Engineer: The target is a carrier domain-containing protein from Actinomycetes, possibly just one domain of it: MDRTIHAQVLDIVREALRLDDFDPAWDFFDLGADSLTVVRIVELVRDRCGADVWITDAFDAPDVDAFAELAATRGPAADGNSAPAPVDAP

The starting binder is a nanobody: QVQLVESGGGLVQAGGSLRLSCAVSGRTSSTNAVGWFRQAPGKEREFVATIWWRGGFALYADSVKGRFTISRDTAKNMVFLQMNSLKIEDTALYYCAVKLPGSSGYSYEEEGYDYWGQGTQVTVSS

Predicted starting complex, target first:
Amino acid sequence: MDRTIHAQVLDIVREALRLDDFDPAWDFFDLGADSLTVVRIVELVRDRCGADVWITDAFDAPDVDAFAELAATRGPAADGNSAPAPVDAP
Amino acid sequence: QVQLVESGGGLVQAGGSLRLSCAVSGRTSSTNAVGWFRQAPGKEREFVATIWWRGGFALYADSVKGRFTISRDTAKNMVFLQMNSLKIEDTALYYCAVKLPGSSGYSYEEEGYDYWGQGTQVTVSS
């Protein structure tokens, strides 16, 4: 199914947190995620969307929408402007 | 409002060790990350290490990897920076900082932090 990367990320979050629906203006932890679930979400986004995102991007994101927008700029065909410099992966 | 008090700074010989502490207190919000930054005279403040509060994951500047260890005690709301194999280049004023949940920016950048301590001096002599 060819959805935008942004939409795919929201679907991954919904699935990982077992939500029927959610407001992407909330951060992961306000939606009930723990840190290990956030790490898993990042892994799924990398695997399923091909997005070049890291756990630092998710841990520091102000909300889910900001993380999904970032992932959309770092997808396999994305031509991003200045992306944040990645830190060493854990 | 969040208050930060650093301690543990001092004078130490090169090759020695020092442990910094940061006591975090306040009544208004939880904590996303706590970081250590340092500023040598005439230089910009630079990232040293950060720890994400909820997972305990840590990140280090390349210049300190393998020598410094950040840790937290969630029961006491304290963060520590264990500094081993100290070099003259580590001489600086060391700041503790707190990044609140929902704030923008990265925990490895000073602009990502909302509250700052007054700093504790570390001086490494030859």
């Amino acid at each position: 199914m060819d959805r935008t990367i942004h939409a795919q990320v929201l679907d991954i979050v919904r699935e990982a947190l077992r939500l029927d629906d959610f407001d992407p203006a909330w951060d992961f932890f306000d939606l009930g995620a723990d840190s290990l679930t956030v790490v898993r979400i990042v892994e799924l986004v990398r695997d399923r969307c091909g997005a070049d995102v890291w756990i630092t991007d998710a841990f520091d994101a102000p909300d889910v929408d900001a993380f999904a927008e970032l992932a959309a700029t770092r997808g396999p065909a994305a031509d991003g402007n200045s992306a944040p410099a990645p830190v060493d992966a854990p | 409002q969040v208050q930060l008090v650093e301690s543990g700074g001092g004078l130490v010989q090169a090759g020695g060790s020092l442990r910094l502490s940061c006591a975090v207190s306040g009544r208004t919000s939880s904590t996303n990350a706590v970081g250590w930054f340092r500023q040598a005279p005439g230089k910009e403040r630079e990232f040293v290490a950060t720890i994400w509060w909820r997972g305990g994951f840590a990140l280090y500047a390349d210049s300190v990897k393998g020598r410094f260890t950040i840790s937290r005690d969630t029961a006491k709301n304290m963060v520590f920076l264990q500094m081993n194999s100290l070099k003259i280049e580590d001489t600086a004023l060391y700041y503790c900082a707190v990044k609140l949940p929902g704030s923008s920016g990265y925990s490895y950048e000073e602009e990502g932090y909302d509250y700052w301590g007054q700093g504790t001096q570390v001086t490494v002599s030859s």

Where do they meet?

Analyst: Every structure and outcome here is a computational prediction, and none comes from an assay. Numbering runs sequentially along each chain, without an antibody scheme. The site is largely helical. From the binder's CDR2 loop, Trp52, Arg54 and Phe57 cover a patch that includes target Phe29, Val39, Thr56 and Phe59. From CDR3, Lys99, Tyr106 and Ser107 gather around the target's acidic Asp57 and Asp60.

Engineer: In CDR3, binder Ser103 grazes target Asp60 and Pro62. What does S103D do?

Analyst: Predicted affinity falls sharply from that of the starting design, and the mutant has no reliable placement. A carboxylate near target Asp60 probably brings charge repulsion.

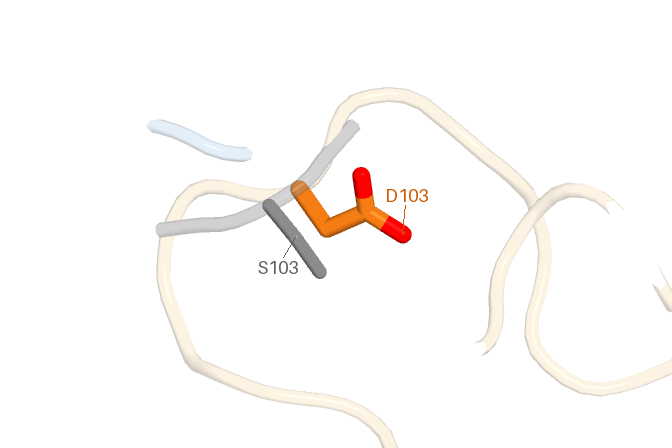
S103D, with no target residue close enough to draw; close-ups show the old side chain in gray, the new in orange and target residues in blue. These views use one predicted model apiece and draw its polar contacts as dashes; the discussion ignores those that don't recur across predictions.

Engineer: What about L59Y in CDR2, where the leucine lightly brushes target Thr56?

Analyst: This mutant is much less likely to bind, by the model. No dependable complex emerges, so it is only an inference that the larger, rigid ring fits poorly.

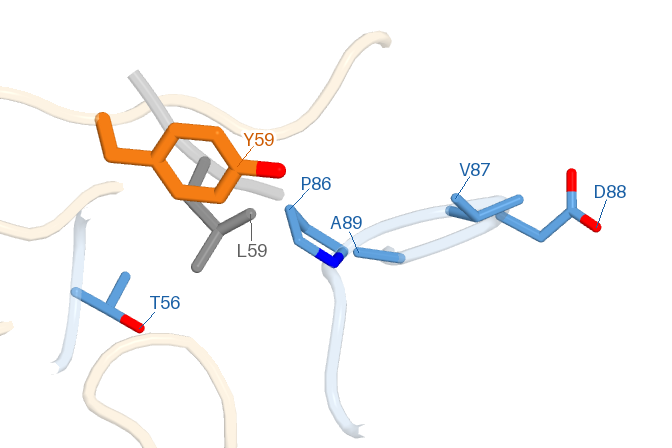
L59Y with target Thr56 and Pro86 through Ala89.

Engineer: Binder Pro101, in CDR3, makes no consistent contact with the target. How does P101R fare?

Analyst: Predicted affinity rises greatly, making this the best design so far. Arg101 forms salt bridges with target Asp27 and Asp30. Its long, positive side chain appears to reach an acidic patch that proline cannot use.

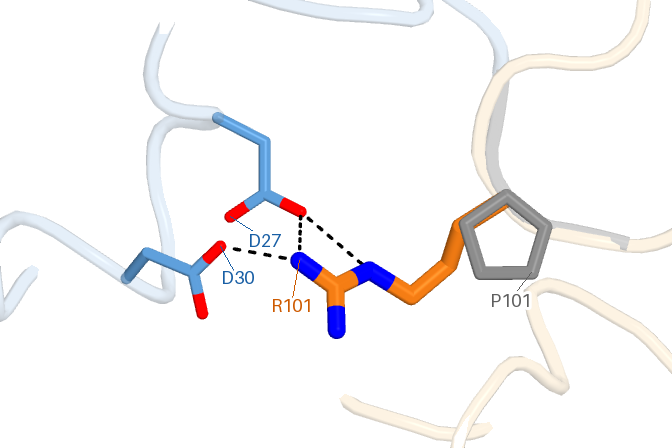
P101R with target Asp27 and Asp30.

Engineer: With Arg101 carried forward, what about V34M in CDR1? The valine has no stable target contact.

Analyst: Predicted affinity is essentially unchanged, and valine stays. Methionine does not engage the target either, which may be why this hydrophobic exchange matters little.

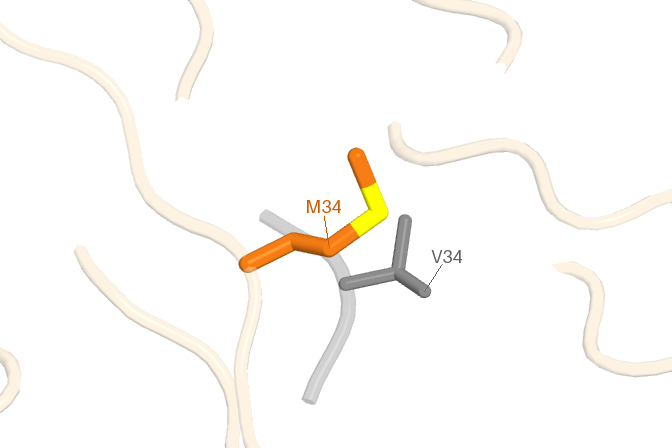
V34M, with no target residue near enough to show.

Engineer: Binder Trp52 lies against target Thr56, Phe59 and Asp60, and hydrogen-bonds to that aspartate. What happens with W52A?

Analyst: Predicted affinity is far lower, with no convincing bound arrangement. The indole offers both a broad packing surface and a hydrogen-bond donor, and a methyl group presumably replaces neither.

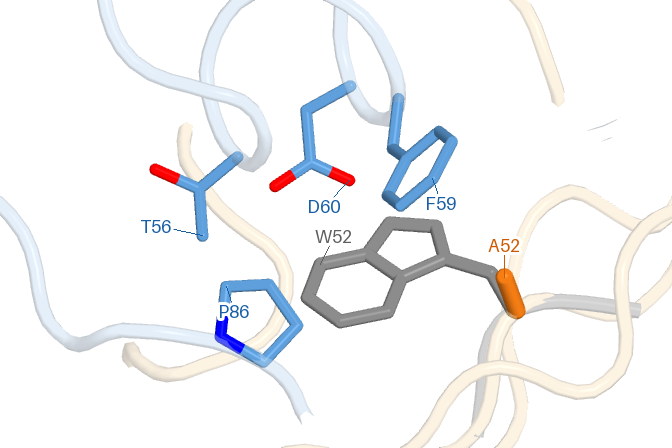
W52A with target Thr56, Phe59, Asp60 and Pro86.

Engineer: And F57I? In the best design so far, binder Phe57 rests on target Ser35, Val39, Phe59 and Val87.

Analyst: The substitution is computed to be strongly unfavorable, and the binder's position becomes uncertain. Isoleucine is hydrophobic too, so the patch seems to need the reach and flat face of the ring.

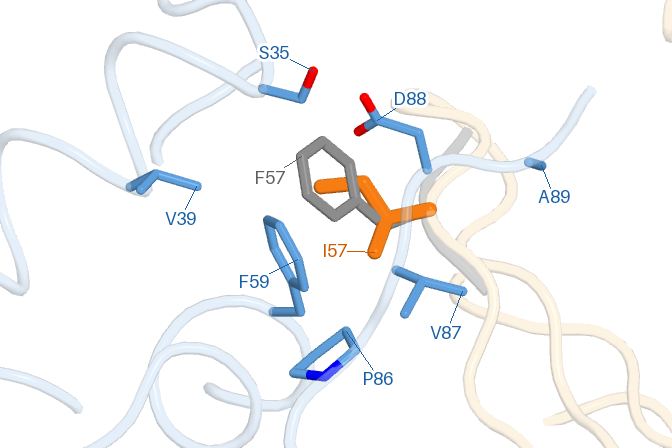
F57I with target residues including Ser35, Val39, Phe59 and Val87.

Engineer: Binder Tyr106 hydrogen-bonds to target Asp57 and Arg74 while packing against Asp57 and Asp60. What does Y106L do?

Analyst: Predicted affinity decreases. Leucine only skims the target's Asp57 and Asp60. With no hydroxyl for hydrogen bonding, it is probably a poor match for this charged surface.

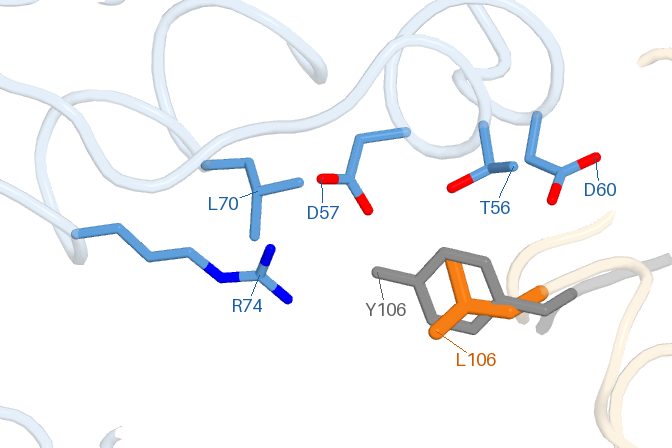
Y106L with target Thr56, Asp57, Asp60, Leu70 and Arg74.

Engineer: Binder Leu59 now sits against target Ala85. How does L59T compare?

Analyst: Predicted affinity falls steeply, and the mutant cannot be placed with confidence. Both the smaller threonine and the larger tyrosine fare badly, suggesting that leucine's size and nonpolar shape matter, though its modest contacts hardly explain so large an effect.

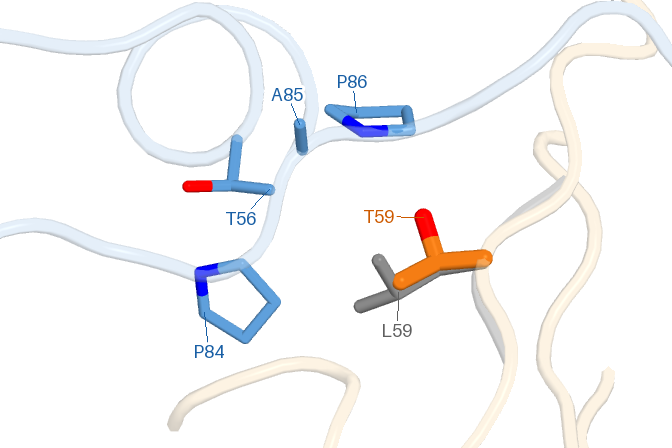
L59T with target Thr56, Pro84, Ala85 and Pro86.

Engineer: In CDR3, binder Tyr108 makes only glancing contact with target Thr56 and Ala83. What about Y108A?

Analyst: By the model, the mutant is far less likely to bind. Alanine has no lasting target contact. Elsewhere, binder Phe57 loses its packing against target Ser35 and Val39, and binder Tyr106 its hydrogen bond to target Asp57. The Tyr108 ring may help hold these other binder residues in place.

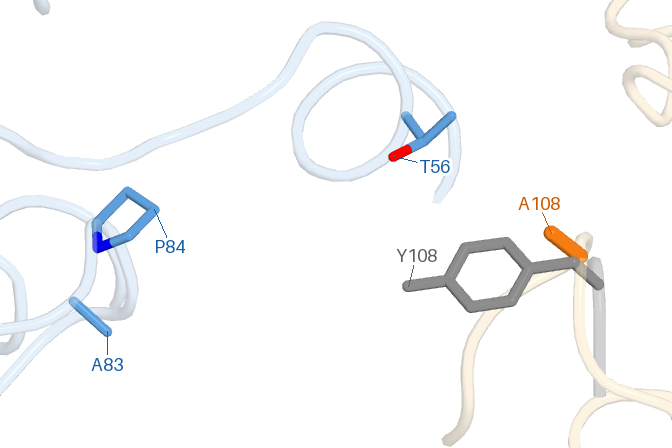
Y108A with target Thr56, Ala83 and Pro84.

Engineer: Binder Asp114, also in CDR3, has no regular partner on the target. What does D114H do?

Analyst: Predicted affinity increases, and this mutant becomes the best design so far. Histidine has no regular partner either, so contacts do not explain the gain. Removing a negative charge might suit an acidic site, or the loop's shape might change.

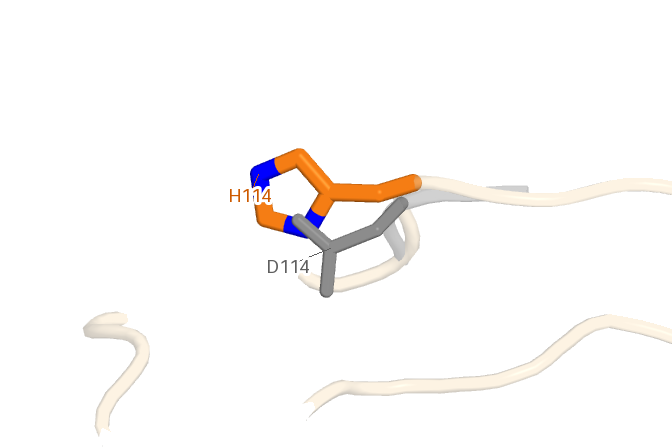
D114H, with no target residue within drawing distance.

Engineer: The design now carries Arg101 and His114. Binder Ser107 hydrogen-bonds to target Asp60 through both backbone and side chain. What about S107H?

Analyst: Predicted affinity is much lower, and no trustworthy pose is found. Serine's small hydroxyl probably lets the aspartate nestle against the loop backbone, where an imidazole ring would crowd it.

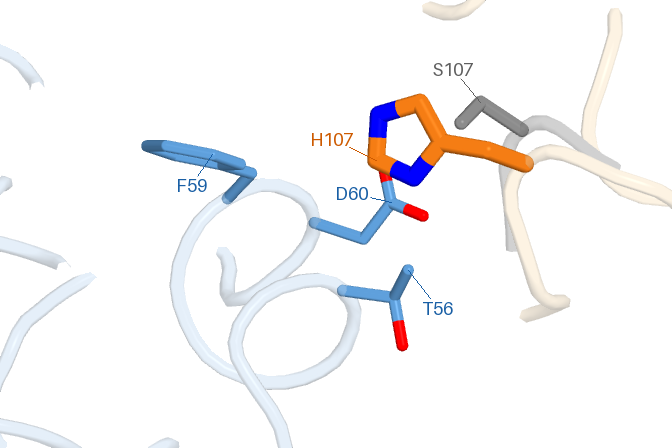
S107H with target Thr56, Phe59 and Asp60.

Engineer: In CDR1, binder Asn32 hydrogen-bonds to target Asp60 and the backbone of Phe59. How does N32R fare?

Analyst: It is computed to be highly unfavorable. Arginine forms a salt bridge with target Asp27 and hydrogen-bonds to the backbone of target Phe59 and Ala61, but the Asp60 bond is gone. Binder Arg54 loses its own bridge to Asp27 while gaining a bond to the backbone of target Phe29. The new arginine seems to compete with Arg54 for a partner, at the cost of a well-placed amide.

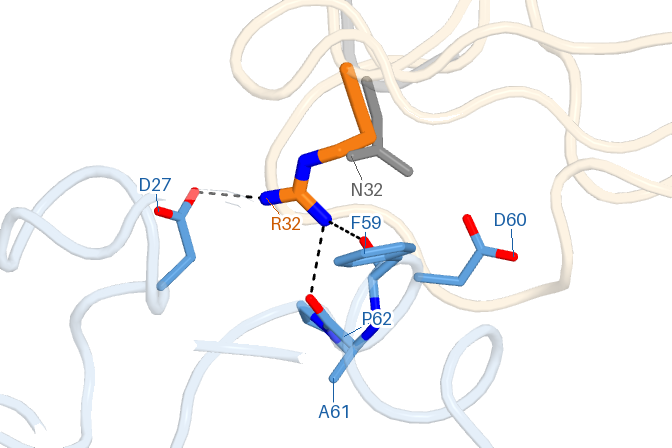
N32R with target Asp27 and Phe59 through Pro62.

Engineer: What does Y106L do with His114 present? The binder's tyrosine still bonds to target Asp57 and Arg74 and lies against Asp57 and Asp60.

Analyst: Again, predicted affinity is lower. Leucine makes only faint contact with those aspartates, and binder Asn32 also loses its hydrogen bond to target Asp60. The repeat supports a role for tyrosine's polar tip.

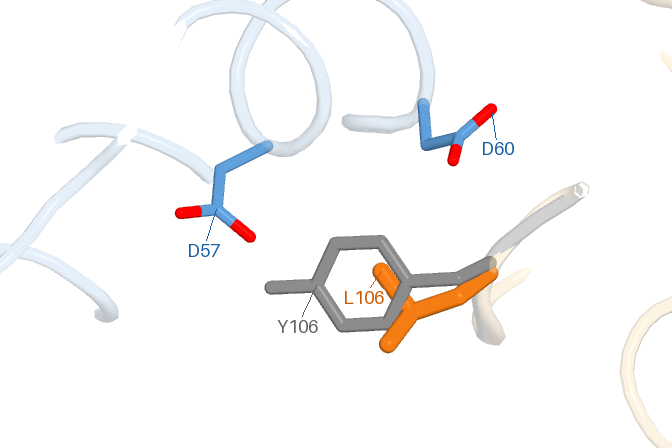
Y106L with target Asp57 and Asp60.

Engineer: And N32Y, replacing the binder asparagine that bonds to target Asp60 and the Phe59 backbone?

Analyst: Predicted affinity decreases greatly, and the complex is left poorly defined. Taken with the arginine mutant, this suggests that the position suits a compact hydrogen-bonding group better than a bulky one.

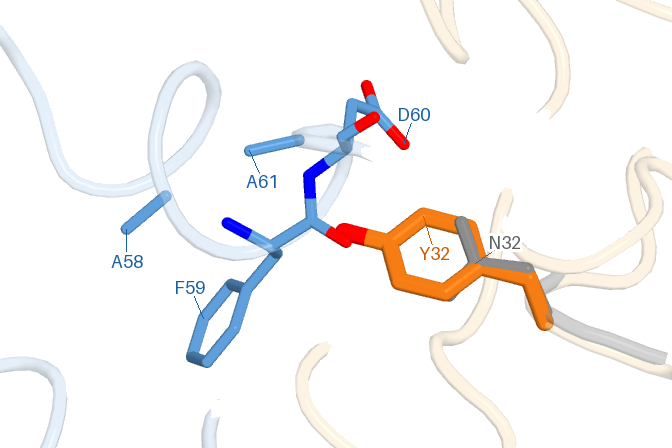
N32Y with target Ala58, Phe59, Asp60 and Ala61.

Engineer: Binder Tyr108 now packs against target Thr56. What happens with Y108L?

Analyst: The model makes this mutant much less likely to bind. Leucine still meets Thr56, but the binder shifts. Its Arg101 gains a hydrogen bond to the backbone of target Pro62 and loses the bridge to target Asp30. Binder Trp52 stops packing against target Asp60, and binder Tyr106 loses its bond to target Asp57. As with alanine, the scattered losses suggest that Tyr108 supports the wider interface.

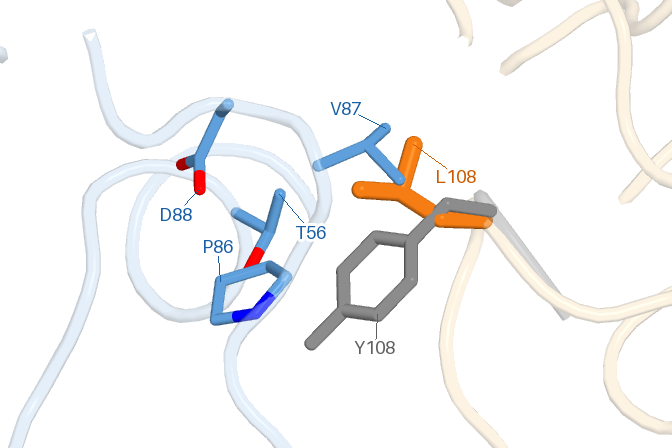
Y108L with target Thr56, Pro86, Val87 and Asp88.

Engineer: In CDR2, the backbone of binder Gly55 hydrogen-bonds to target Ser35. What does G55R do?

Analyst: Predicted affinity falls a long way, with no credible placement of the binder. A long, charged side chain may be too much to accommodate so near the target surface.

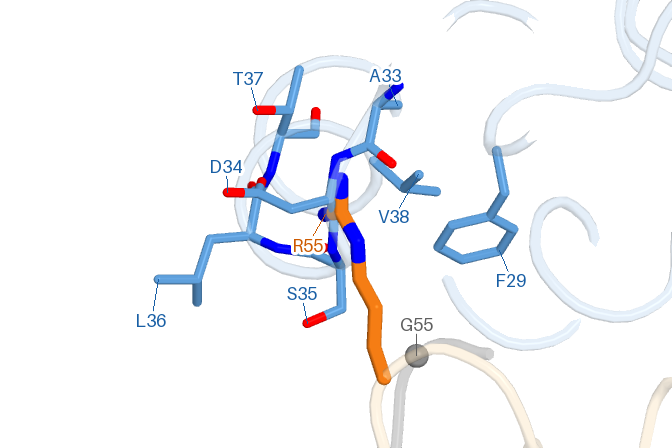
G55R with target Phe29 and Ala33 through Val38.

Engineer: Binder Arg54 forms salt bridges with target Asp27 and Asp30 and leans on Phe29. What about R54W?

Analyst: The substitution is computed to be unfavorable. Tryptophan keeps the Phe29 contact but cannot form the bridges. Hydrogen bonds from binder Gly55 to target Ser35 and from binder Tyr106 to target Arg74 also disappear. Binder Phe57 gains packing against target Ala89 and Pro90, apparently too little to offset the polar losses.

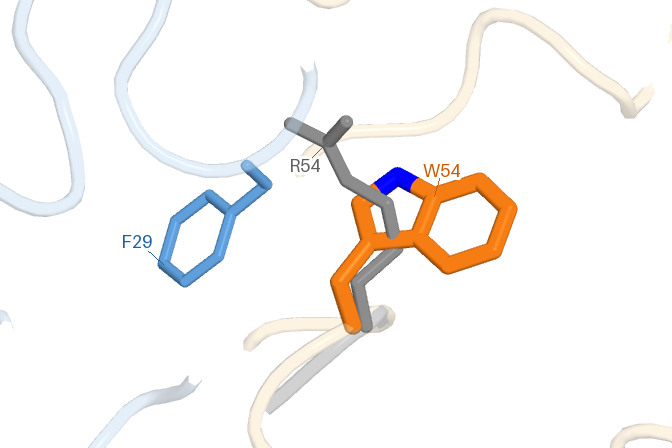
R54W with target Phe29.

Engineer: Binder Arg101 also pairs with target Asp27 and Asp30. What if R101P restores the original proline?

Analyst: Predicted affinity decreases sharply, so arginine stays. Proline makes no sustained target contact, which reinforces the inference that those salt bridges account for arginine's advantage.

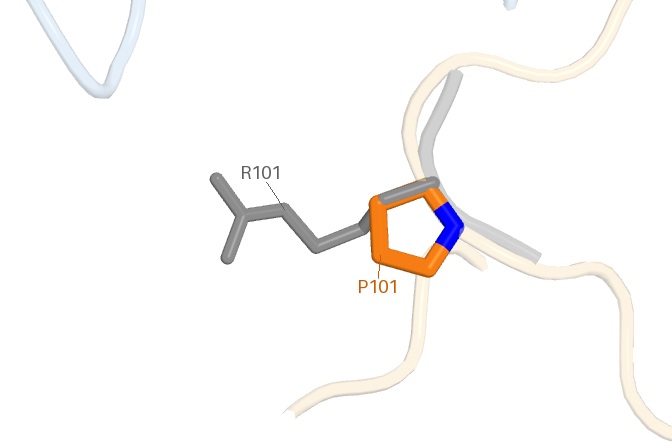
R101P, with no target residue close enough to appear.

Engineer: And G55A, at the binder glycine whose backbone bonds to target Ser35?

Analyst: Predicted affinity is higher, and the substitution is kept. Alanine preserves the backbone bond and adds packing against target Phe29 and Phe59. A methyl group seems to fill a small hydrophobic space that cannot take arginine.

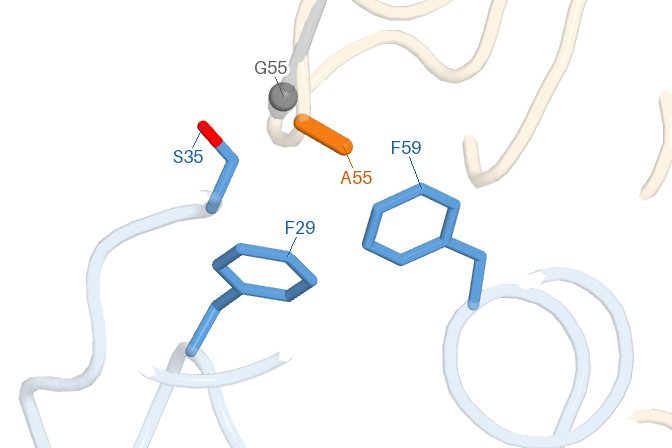
G55A with target Phe29, Ser35 and Phe59.

Engineer: Which design is best overall?

Analyst: The one carrying P101R, D114H and G55A: QVQLVESGGGLVQAGGSLRLSCAVSGRTSSTNAVGWFRQAPGKEREFVATIWWRAGFALYADSVKGRFTISRDTAKNMVFLQMNSLKIEDTALYYCAVKLRGSSGYSYEEEGYHYWGQGTQVTVSS

Its predicted affinity is far higher than that of the starting design, and its interface is modelled with confidence. CDR2 and nearby framework residues also meet the target's C-terminal tail, with backbone hydrogen bonds from binder Gly56 and Ala58 to target Ala89 and Val87, respectively.

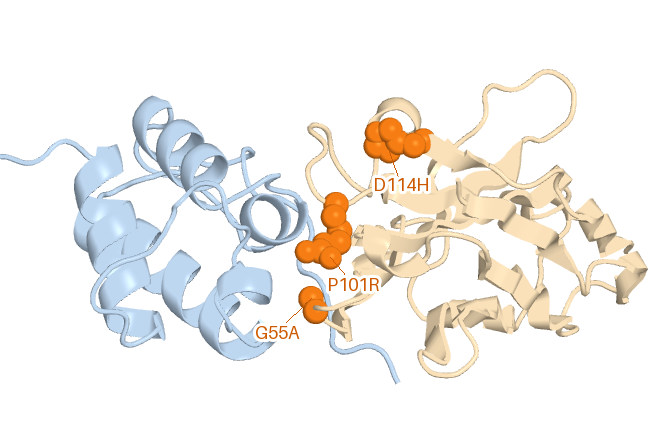
The whole final complex, with the target pale blue, the binder pale orange and the side chains changed by G55A, P101R and D114H as orange spheres.

Engineer: What does this target want from a binder?

Analyst: The predictions favor arginines at binder positions 54 and 101, facing target Asp27 and Asp30. Around target Phe59, they favor the binder's aromatic Trp52 and Phe57, with a small alanine at 55. Target Asp60 is best served by compact hydrogen-bond donors at binder positions 32 and 107, and target Asp57 and Arg74 by binder Tyr106. Leucine at binder position 59, tyrosine at 108 and histidine at 114 are also preferred, although their direct contacts are modest or absent.

The predictions argue against adding negative charge near target Asp60, putting bulky side chains at binder positions 32, 55 or 107, and trading the interface's aromatic rings for aliphatic groups. Positive charge is favored where it reaches an acidic partner without displacing existing bonds.